# Mutating a minibinder against a nuclear transport factor 2 family protein

The surface this binder covers is a patchwork of helix, loops and strands, with hydrophobic side chains interspersed with lysines, an arginine and a glutamate. It belongs to a bacterial nuclear transport factor 2 family protein, and the binder is a 73-residue helical minibinder. All structures and outcomes here are computed rather than measured, so real binding may differ.

Target sequence: MGVNKEEISKTIIELEKSFNERWSVGDNTGYLDAFADEVSYFDPILERLVVGRDNVIAWINSIYKNPHIVRSDYLNPQVHVSDEGTFAVLAYNLHTFVLDGNGDEKQLRAWNACHGYRLIGDQWRIAHSHWAFSQTVTERVAS

Starting binder: MERVREKVKELRRLVIMGFEDKEEMRRVAEEVLAAVDDPDFKDAVKRFIAAVDEGDEERAIYYLQKIMRHLDR

Each variant is built on the current lead, the best design so far, and compared with it. Mutations carry forward only when a variant takes the lead.

## E10D, R13W and M68L

In the starting binder, Glu10 forms a salt bridge with target Lys65, Arg13 contacts target Ser62 and Ile63, and Met68 rests on target Trp59. This variant is predicted to bind more loosely than the start.

Asp10 keeps the bridge and Trp13 lies along target Lys65 to Pro67, but Leu68 only grazes the target. Weaker packing there and at binder Ile16 and Glu57 may be the cost.

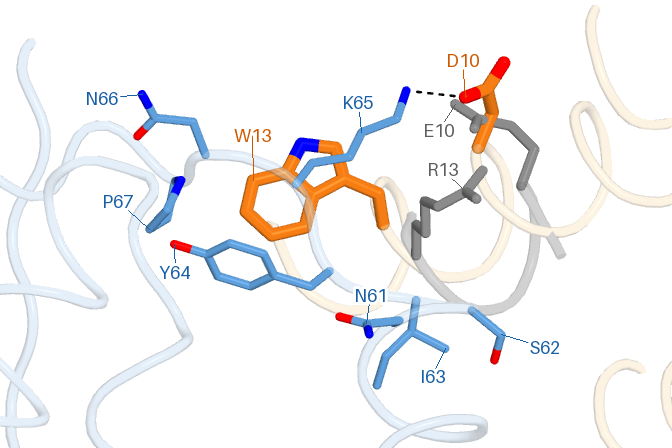
R13W and E10D near target Asn61 to Pro67, with old side chains gray, new ones orange and target residues blue. Only one of the repeated predictions is pictured each time, with dashes for its possible hydrogen bonds; the discussion ignores those that don't recur across predictions.

## E10D, R13W and I16F

The same mutations at 10 and 13 now accompany a change to Ile16, which touches target Asp43, Ile63 and Trp111. For this trio, predicted binding is lower.

Phe16 adds target Ile45, but binder Arg12 loses its hydrogen bond and Met68 its packing. Two larger rings may be hard to seat together.

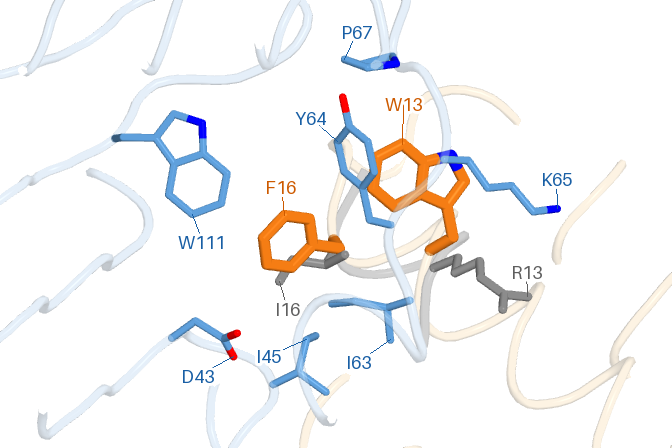
I16F and R13W with target Ile45, Ile63, Pro67 and Trp111.

## M17G, E57D and M68Y

Binder Met17 touches target Pro67, Glu57 pairs with target Arg109, and Met68 meets target Trp59. Once all three are mutated, the binder is expected to hold far more loosely.

It cannot be placed reliably, so new contacts are unknown. Glycine may destabilize the first helix, and aspartate may lack glutamate's reach.

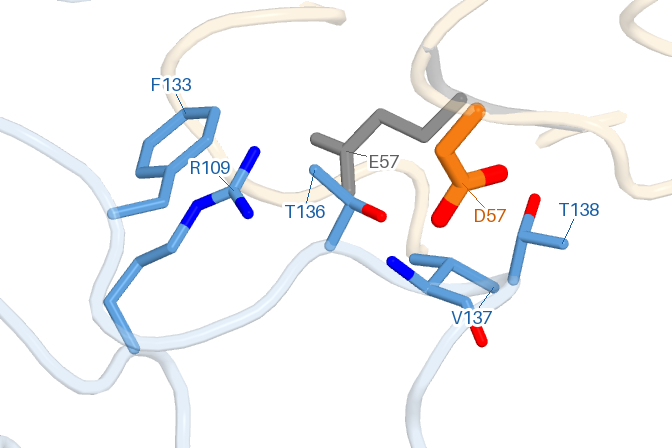
E57D, laid onto the earlier design's pose, near target Arg109, Phe133 and Val137.

## F19W and G55Q

In the binder's loops, Phe19 leans on target Val137, while Gly55 hardly reaches the target. These changes leave predicted affinity about the same, and neither is kept.

Trp19 just brushes target Arg109 and Gln55 finds no lasting partner, suggesting that both positions are peripheral.

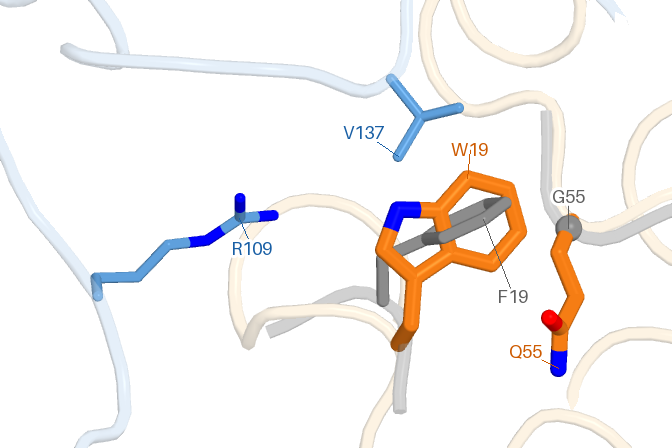
F19W and G55Q beside target Arg109 and Val137.

## R13L, F19V and Q65R

Binder Arg13 and Gln65 hydrogen-bond to the target backbone at Ser62 and Ile45, respectively, and Phe19 touches target Val137. The modelled binder is much looser than the current lead.

Arg65 bonds to the backbone of target Pro44 to Leu46, but Leu13 loses the old hydrogen bond and Val19 makes no steady contact. Those losses may outweigh the new bonds.

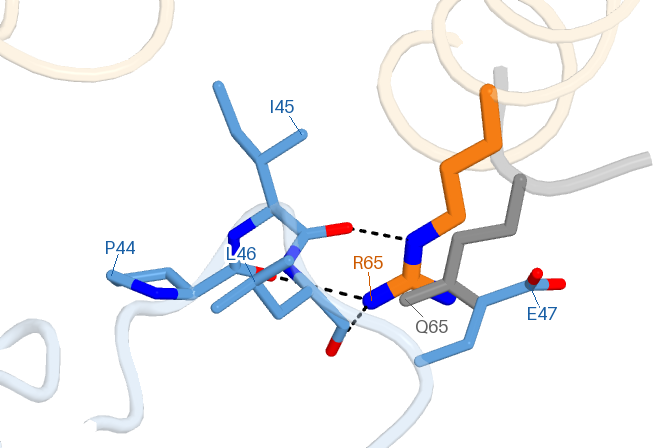
Q65R against target Pro44 to Glu47.

## D56Q and M68I

Binder Asp56 hydrogen-bonds to target Thr138, and Met68 sits against target Trp59. For this pair of mutations, computed binding is far lower.

No dependable arrangement of the complex emerges, so contacts cannot explain the drop or assign it to either mutation.

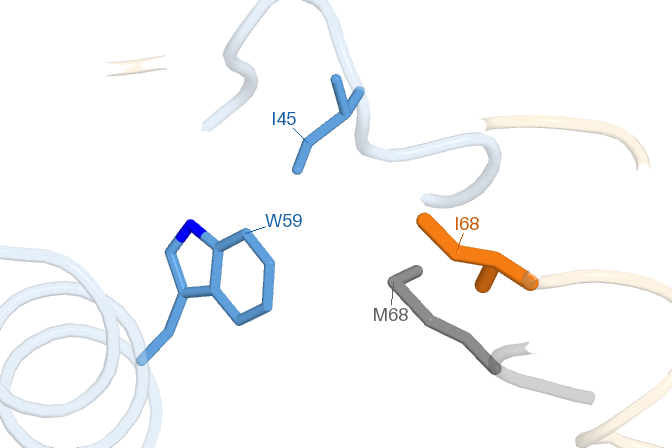
M68I with target Ile45 and Trp59.

## V15N, E20K and L64M

The backbone of binder Val15 bonds to target Arg109, Glu20 pairs with target Lys106 and Arg140, and Leu64 touches target Ile45. With these mutations in place, the binder is predicted to bind much more weakly.

Its placement is uncertain. Charge reversal is a plausible cause, since Lys20 would face two positive side chains.

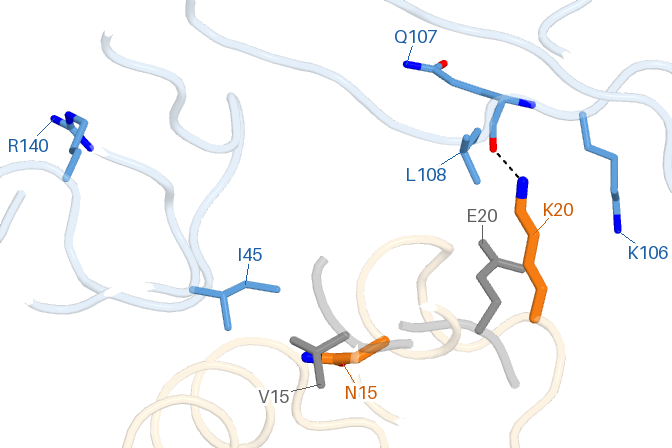
E20K and V15N near target Ile45, Lys106 and Arg140.

## K9V and R13V

Binder Lys9 and Arg13 both contact target Ser62, the arginine through a hydrogen bond. Changing both to valine decreases predicted affinity.

The valines still touch the target, but that bond disappears, as does binder Glu10's salt bridge. Valine's nonpolar side chain and modest taste for helices may both contribute.

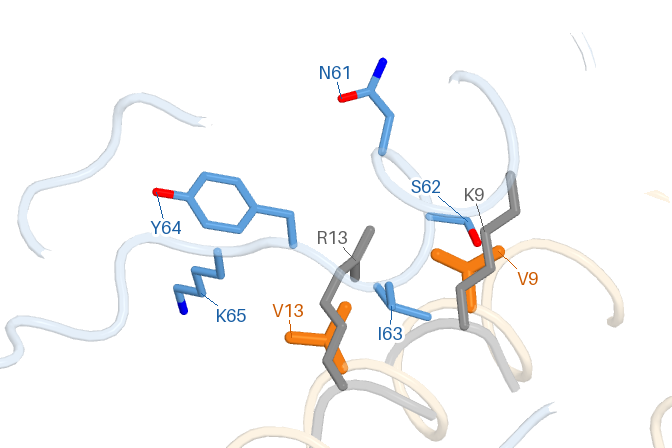
R13V and K9V along target Asn61 to Lys65.

## R12M, E57V and R69K

Binder Arg12 contacts target Trp59 and Ser62, while Glu57 and Arg69 form salt bridges with target Arg109 and Glu47. The prediction is a looser binder than the current lead.

Met12 settles against target Ile45, Trp59 and Ile63, and Lys69 keeps its bridge, but Val57 has no stable partner. The added hydrophobic contact probably fails to repay the lost polar interactions.

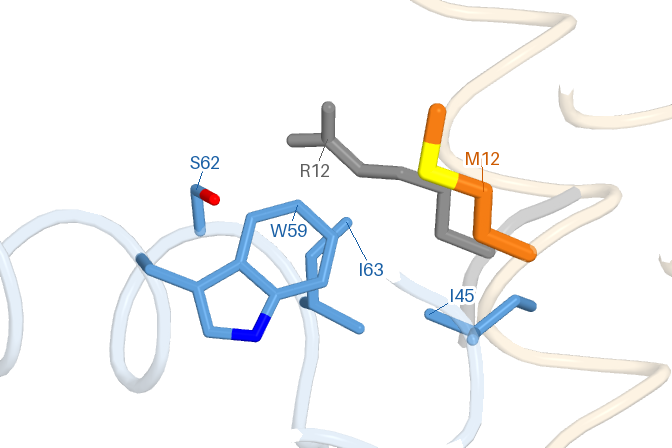
R12M among target Ile45, Trp59, Ser62 and Ile63.

## R12K, R13W and V15I

Binder Arg12 and Arg13 both hydrogen-bond to target Ser62, and Val15's backbone bonds to target Arg109. For this combination, predicted binding is far higher, and it becomes the current lead.

Lys12 and Ile15 preserve their positions' hydrogen bonds, while Trp13 spreads across target Ile63, Tyr64, Lys65 and Pro67. Binder Lys9 gains a bond to the backbone of target Asn61, and Met17 reaches target Leu108. The broad indole ring seems to suit the target loop, but R13W also appeared in two losing variants, so its companions evidently matter.

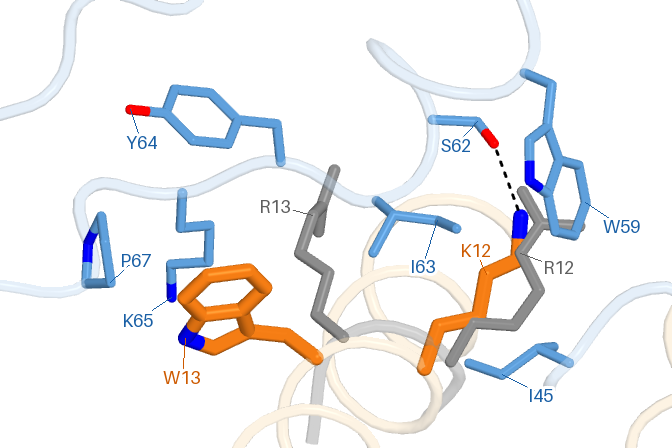
R13W and R12K with target Trp59, Ser62, Ile63, Tyr64 and Pro67.

## E10R, I16V and E20I

In the new lead, Glu10 and Glu20 pair with target Lys65 and Lys106, and Ile16 nestles against target Ile45 and Trp111. Once these are mutated, the expected grip is far looser.

Both salt bridges vanish, Arg10 faces a like charge, and Val16 retains only its backbone bond. Poorer charge matching and lost packing probably add up.

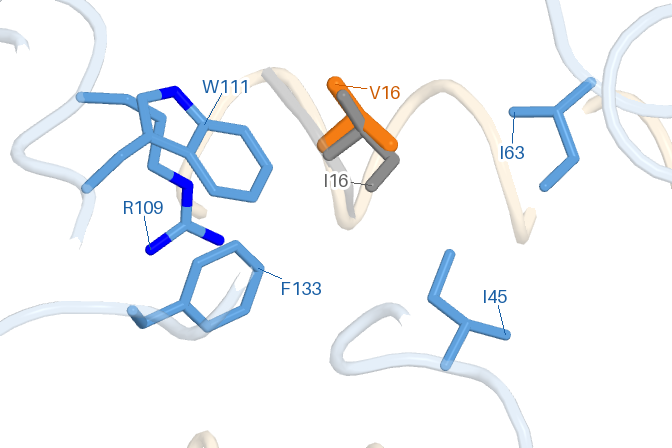
I16V near target Ile45, Arg109 and Trp111.

## K12Q and E57Y

Binder Lys12 contacts target Ser62 and Ile63, and Glu57 pairs with target Arg109. The double change sharply decreases modelled affinity.

Gln12 finds a hydrogen bond to target Trp59, but Tyr57 makes no lasting contact and binder Glu10 loses its bridge. The missing charge pairs are a likely cause.

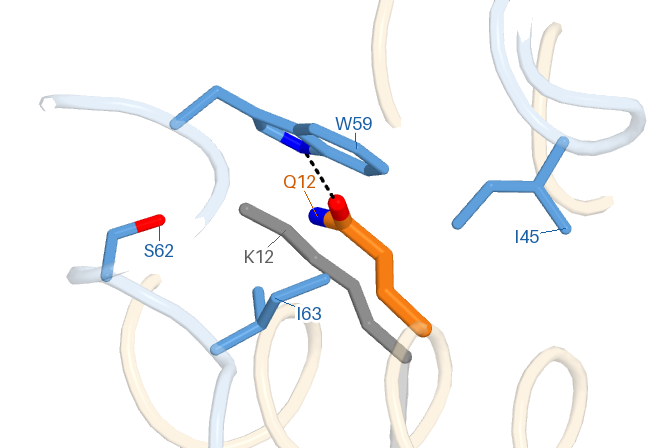
K12Q beside target Ile45, Trp59, Ser62 and Ile63.

## K9R, W13R and V36I

Binder Lys9 contacts target Asn61 to Ile63, Trp13 covers the adjoining target loop, and Val36 has no steady target contact. This variant is predicted to be far looser than the current lead.

Arg9 touches only target Ser62 and Arg13 only target Ile63, while binder Ile16 and Met17 lose some packing. Removing the ring may unsettle the first helix's fit, though K9R could share the blame.

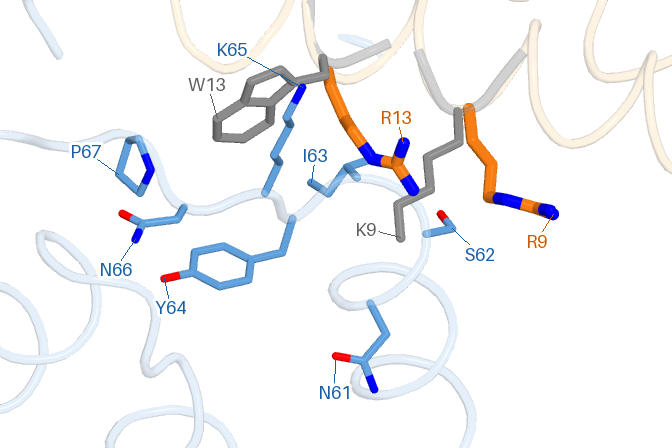
W13R and K9R along target Asn61 to Pro67.

## I16D, G18D and Q65H

Binder Ile16 lies against target Ile45 and Trp111, Gly18 skims target Leu108 and Arg109, and Gln65 bonds to the backbone of target Ile45. For these mutations, computed binding is much lower.

The complex has no trustworthy geometry. One likely problem is the cost of burying Asp16's charge against hydrophobic side chains.

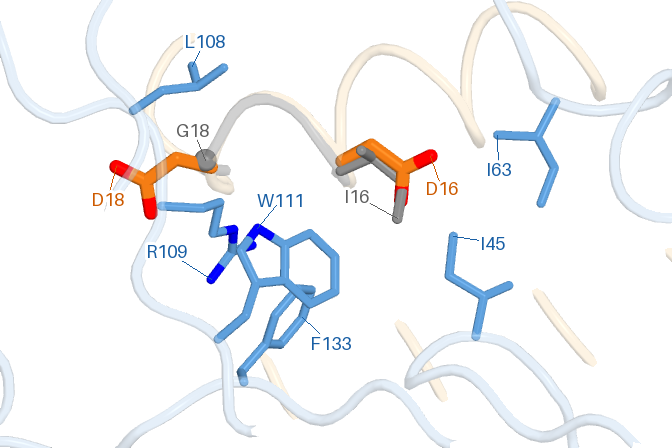
I16D and G18D, laid onto the earlier design's pose, near target Ile45, Leu108, Arg109 and Trp111.

## I16L, F19W and R69E

Ile16 changes again, along with Phe19, which now only brushes target Arg109, and Arg69, the partner of target Glu47. With all three replaced, the binder is expected to bind about as before, and the lead stays.

Leu16 fits against target Pro44, Ile45, Ile63 and Phe133, Trp19 remains marginal, and Glu69 faces a like charge. New packing may offset the repulsion, or the old bridge may matter little.

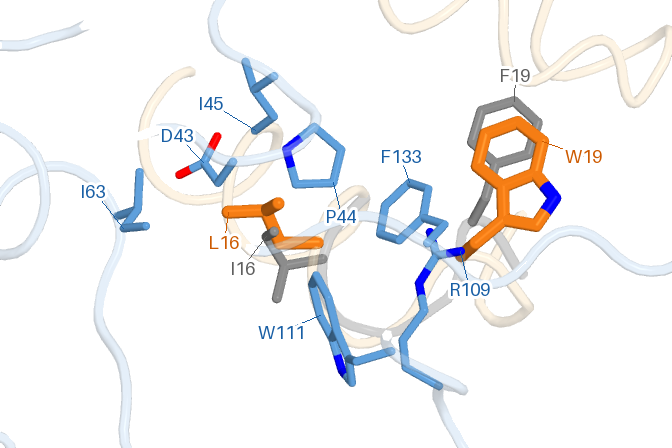
I16L and F19W with target Pro44, Ile45, Arg109 and Phe133.

## E10D and M68V

Binder Glu10 pairs with target Lys65, and Met68 rests on target Trp59. Shortening both increases predicted affinity, and this variant becomes the current lead.

Both contacts survive. Binder Ile15 gains target Ile45 and Phe133, and binder Leu64 regains target Ile45. Smaller side chains may let the helices settle closer, although neither mutation is tested alone, and E10D also featured in two losses.

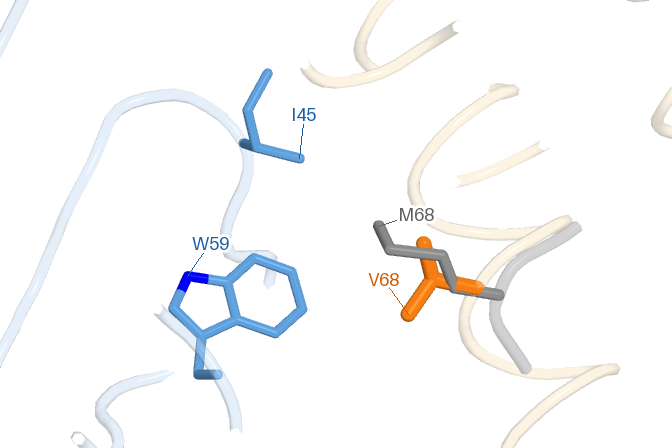
M68V beside target Ile45 and Trp59.

## W13R and I16F

Binder Trp13 covers target Ile63, Tyr64, Lys65 and Pro67, while Ile16 contacts target Ile45, Arg109 and Trp111. The modelled result is far looser binding than the current lead's.

The binder shifts, and Arg13 keeps only target Ile63. Phe16 touches more residues, including target Trp23, but loses the backbone bond to target Arg109. Its bulk may displace a helix no longer steadied by tryptophan.

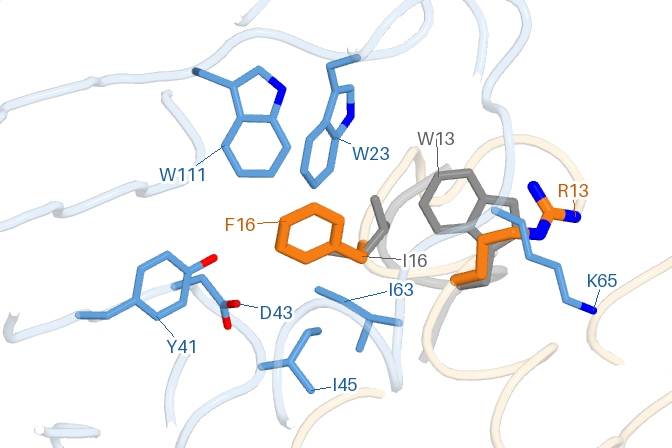
I16F and W13R among target Trp23, Ile45, Ile63 and Trp111.

## G18E and Q65L

Binder Gly18 scarcely meets the target, whereas Gln65 hydrogen-bonds to the backbone of target Ile45 and Leu46. For this pair, predicted binding is far lower.

Glu18 gains a salt bridge with target Lys106. Leu65 stays against the loop but cannot make glutamine's hydrogen bonds, and binder Ile15 and Leu64 lose their packing. Those losses may dominate, or the binder's loop may need glycine's flexibility.

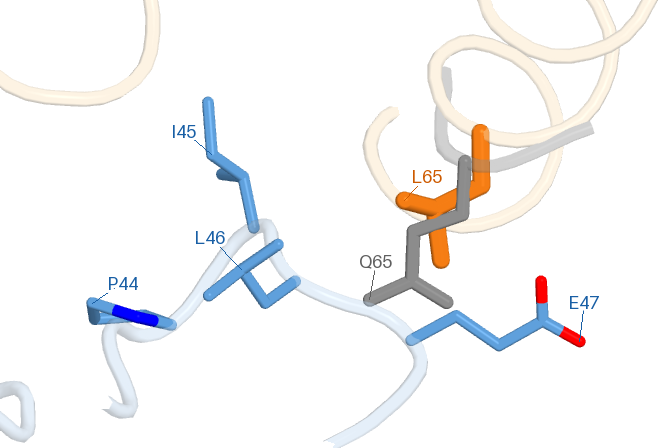
Q65L against target Pro44 to Glu47.

## K9H and K12S

Binder Lys9 bonds to the backbone of target Asn61 and Tyr64, and Lys12 contacts target Trp59, Ser62 and Ile63. Once both are replaced, the binder is predicted to bind much as before, so the lead is unchanged.

His9 still touches target Ser62 and Ile63, while Ser12 makes only glancing contact and binder Gln65 loses its hydrogen bonds. New interactions from binder Lys22 and Gly55 to target Glu139 may compensate.

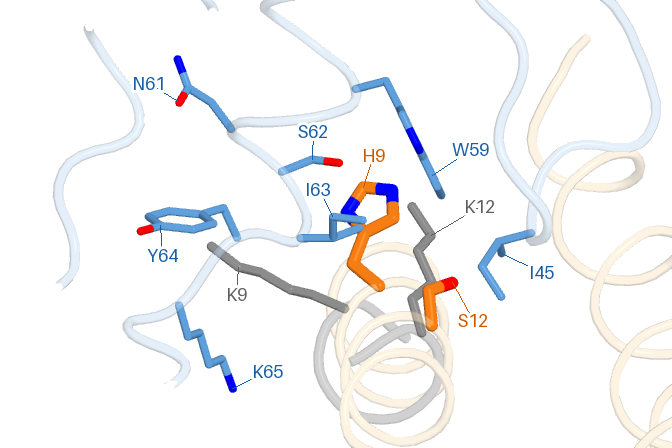
K9H and K12S near target Ile45, Trp59, Ser62 and Ile63.

## The final design

The best design overall carries E10D, R12K, R13W, V15I and M68V. Its predicted binding is far better than the starting binder's, and its interface is modelled with confidence.

Final sequence: MERVREKVKDLKWLIIMGFEDKEEMRRVAEEVLAAVDDPDFKDAVKRFIAAVDEGDEERAIYYLQKIVRHLDR

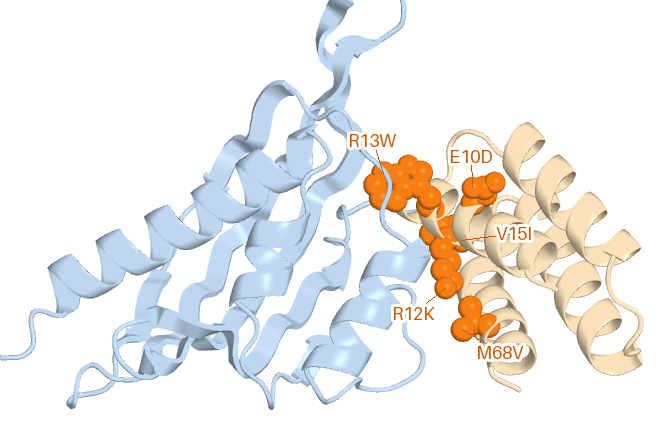
The final complex, with the target pale blue, the binder pale orange and side chains that differ from the start as orange spheres.

## What this target wants from a binder

Because mutations always come in groups here, preferences at single positions are inferences. On the binder's first helix, the predictions favor tryptophan at 13, alongside Lys12 and Ile15, to cover the target from Ile63 to Pro67. They also favor medium-sized aliphatic residues at 15 and 16, whose side chains meet target Ile45, Trp111 and Phe133 while their backbones bond to target Arg109.

On the fourth helix, the favored arrangement has Leu64 against target Ile45, a compact Val68 against target Trp59, and Gln65 bonding to the target's loop backbone. Acidic residues at binder positions 10, 20 and 57 answer target Lys65, Lys106 and Arg109. Binder positions 9, 12, 19, 55 and 69 tolerate some substitutions.

The predictions argue against removing those acids, shortening Glu57, giving up Trp13 or Gln65, or putting a smaller, charged or aromatic residue at 16. They also caution against judging a side chain by its own new contacts, since a local gain often comes with losses elsewhere along the interface.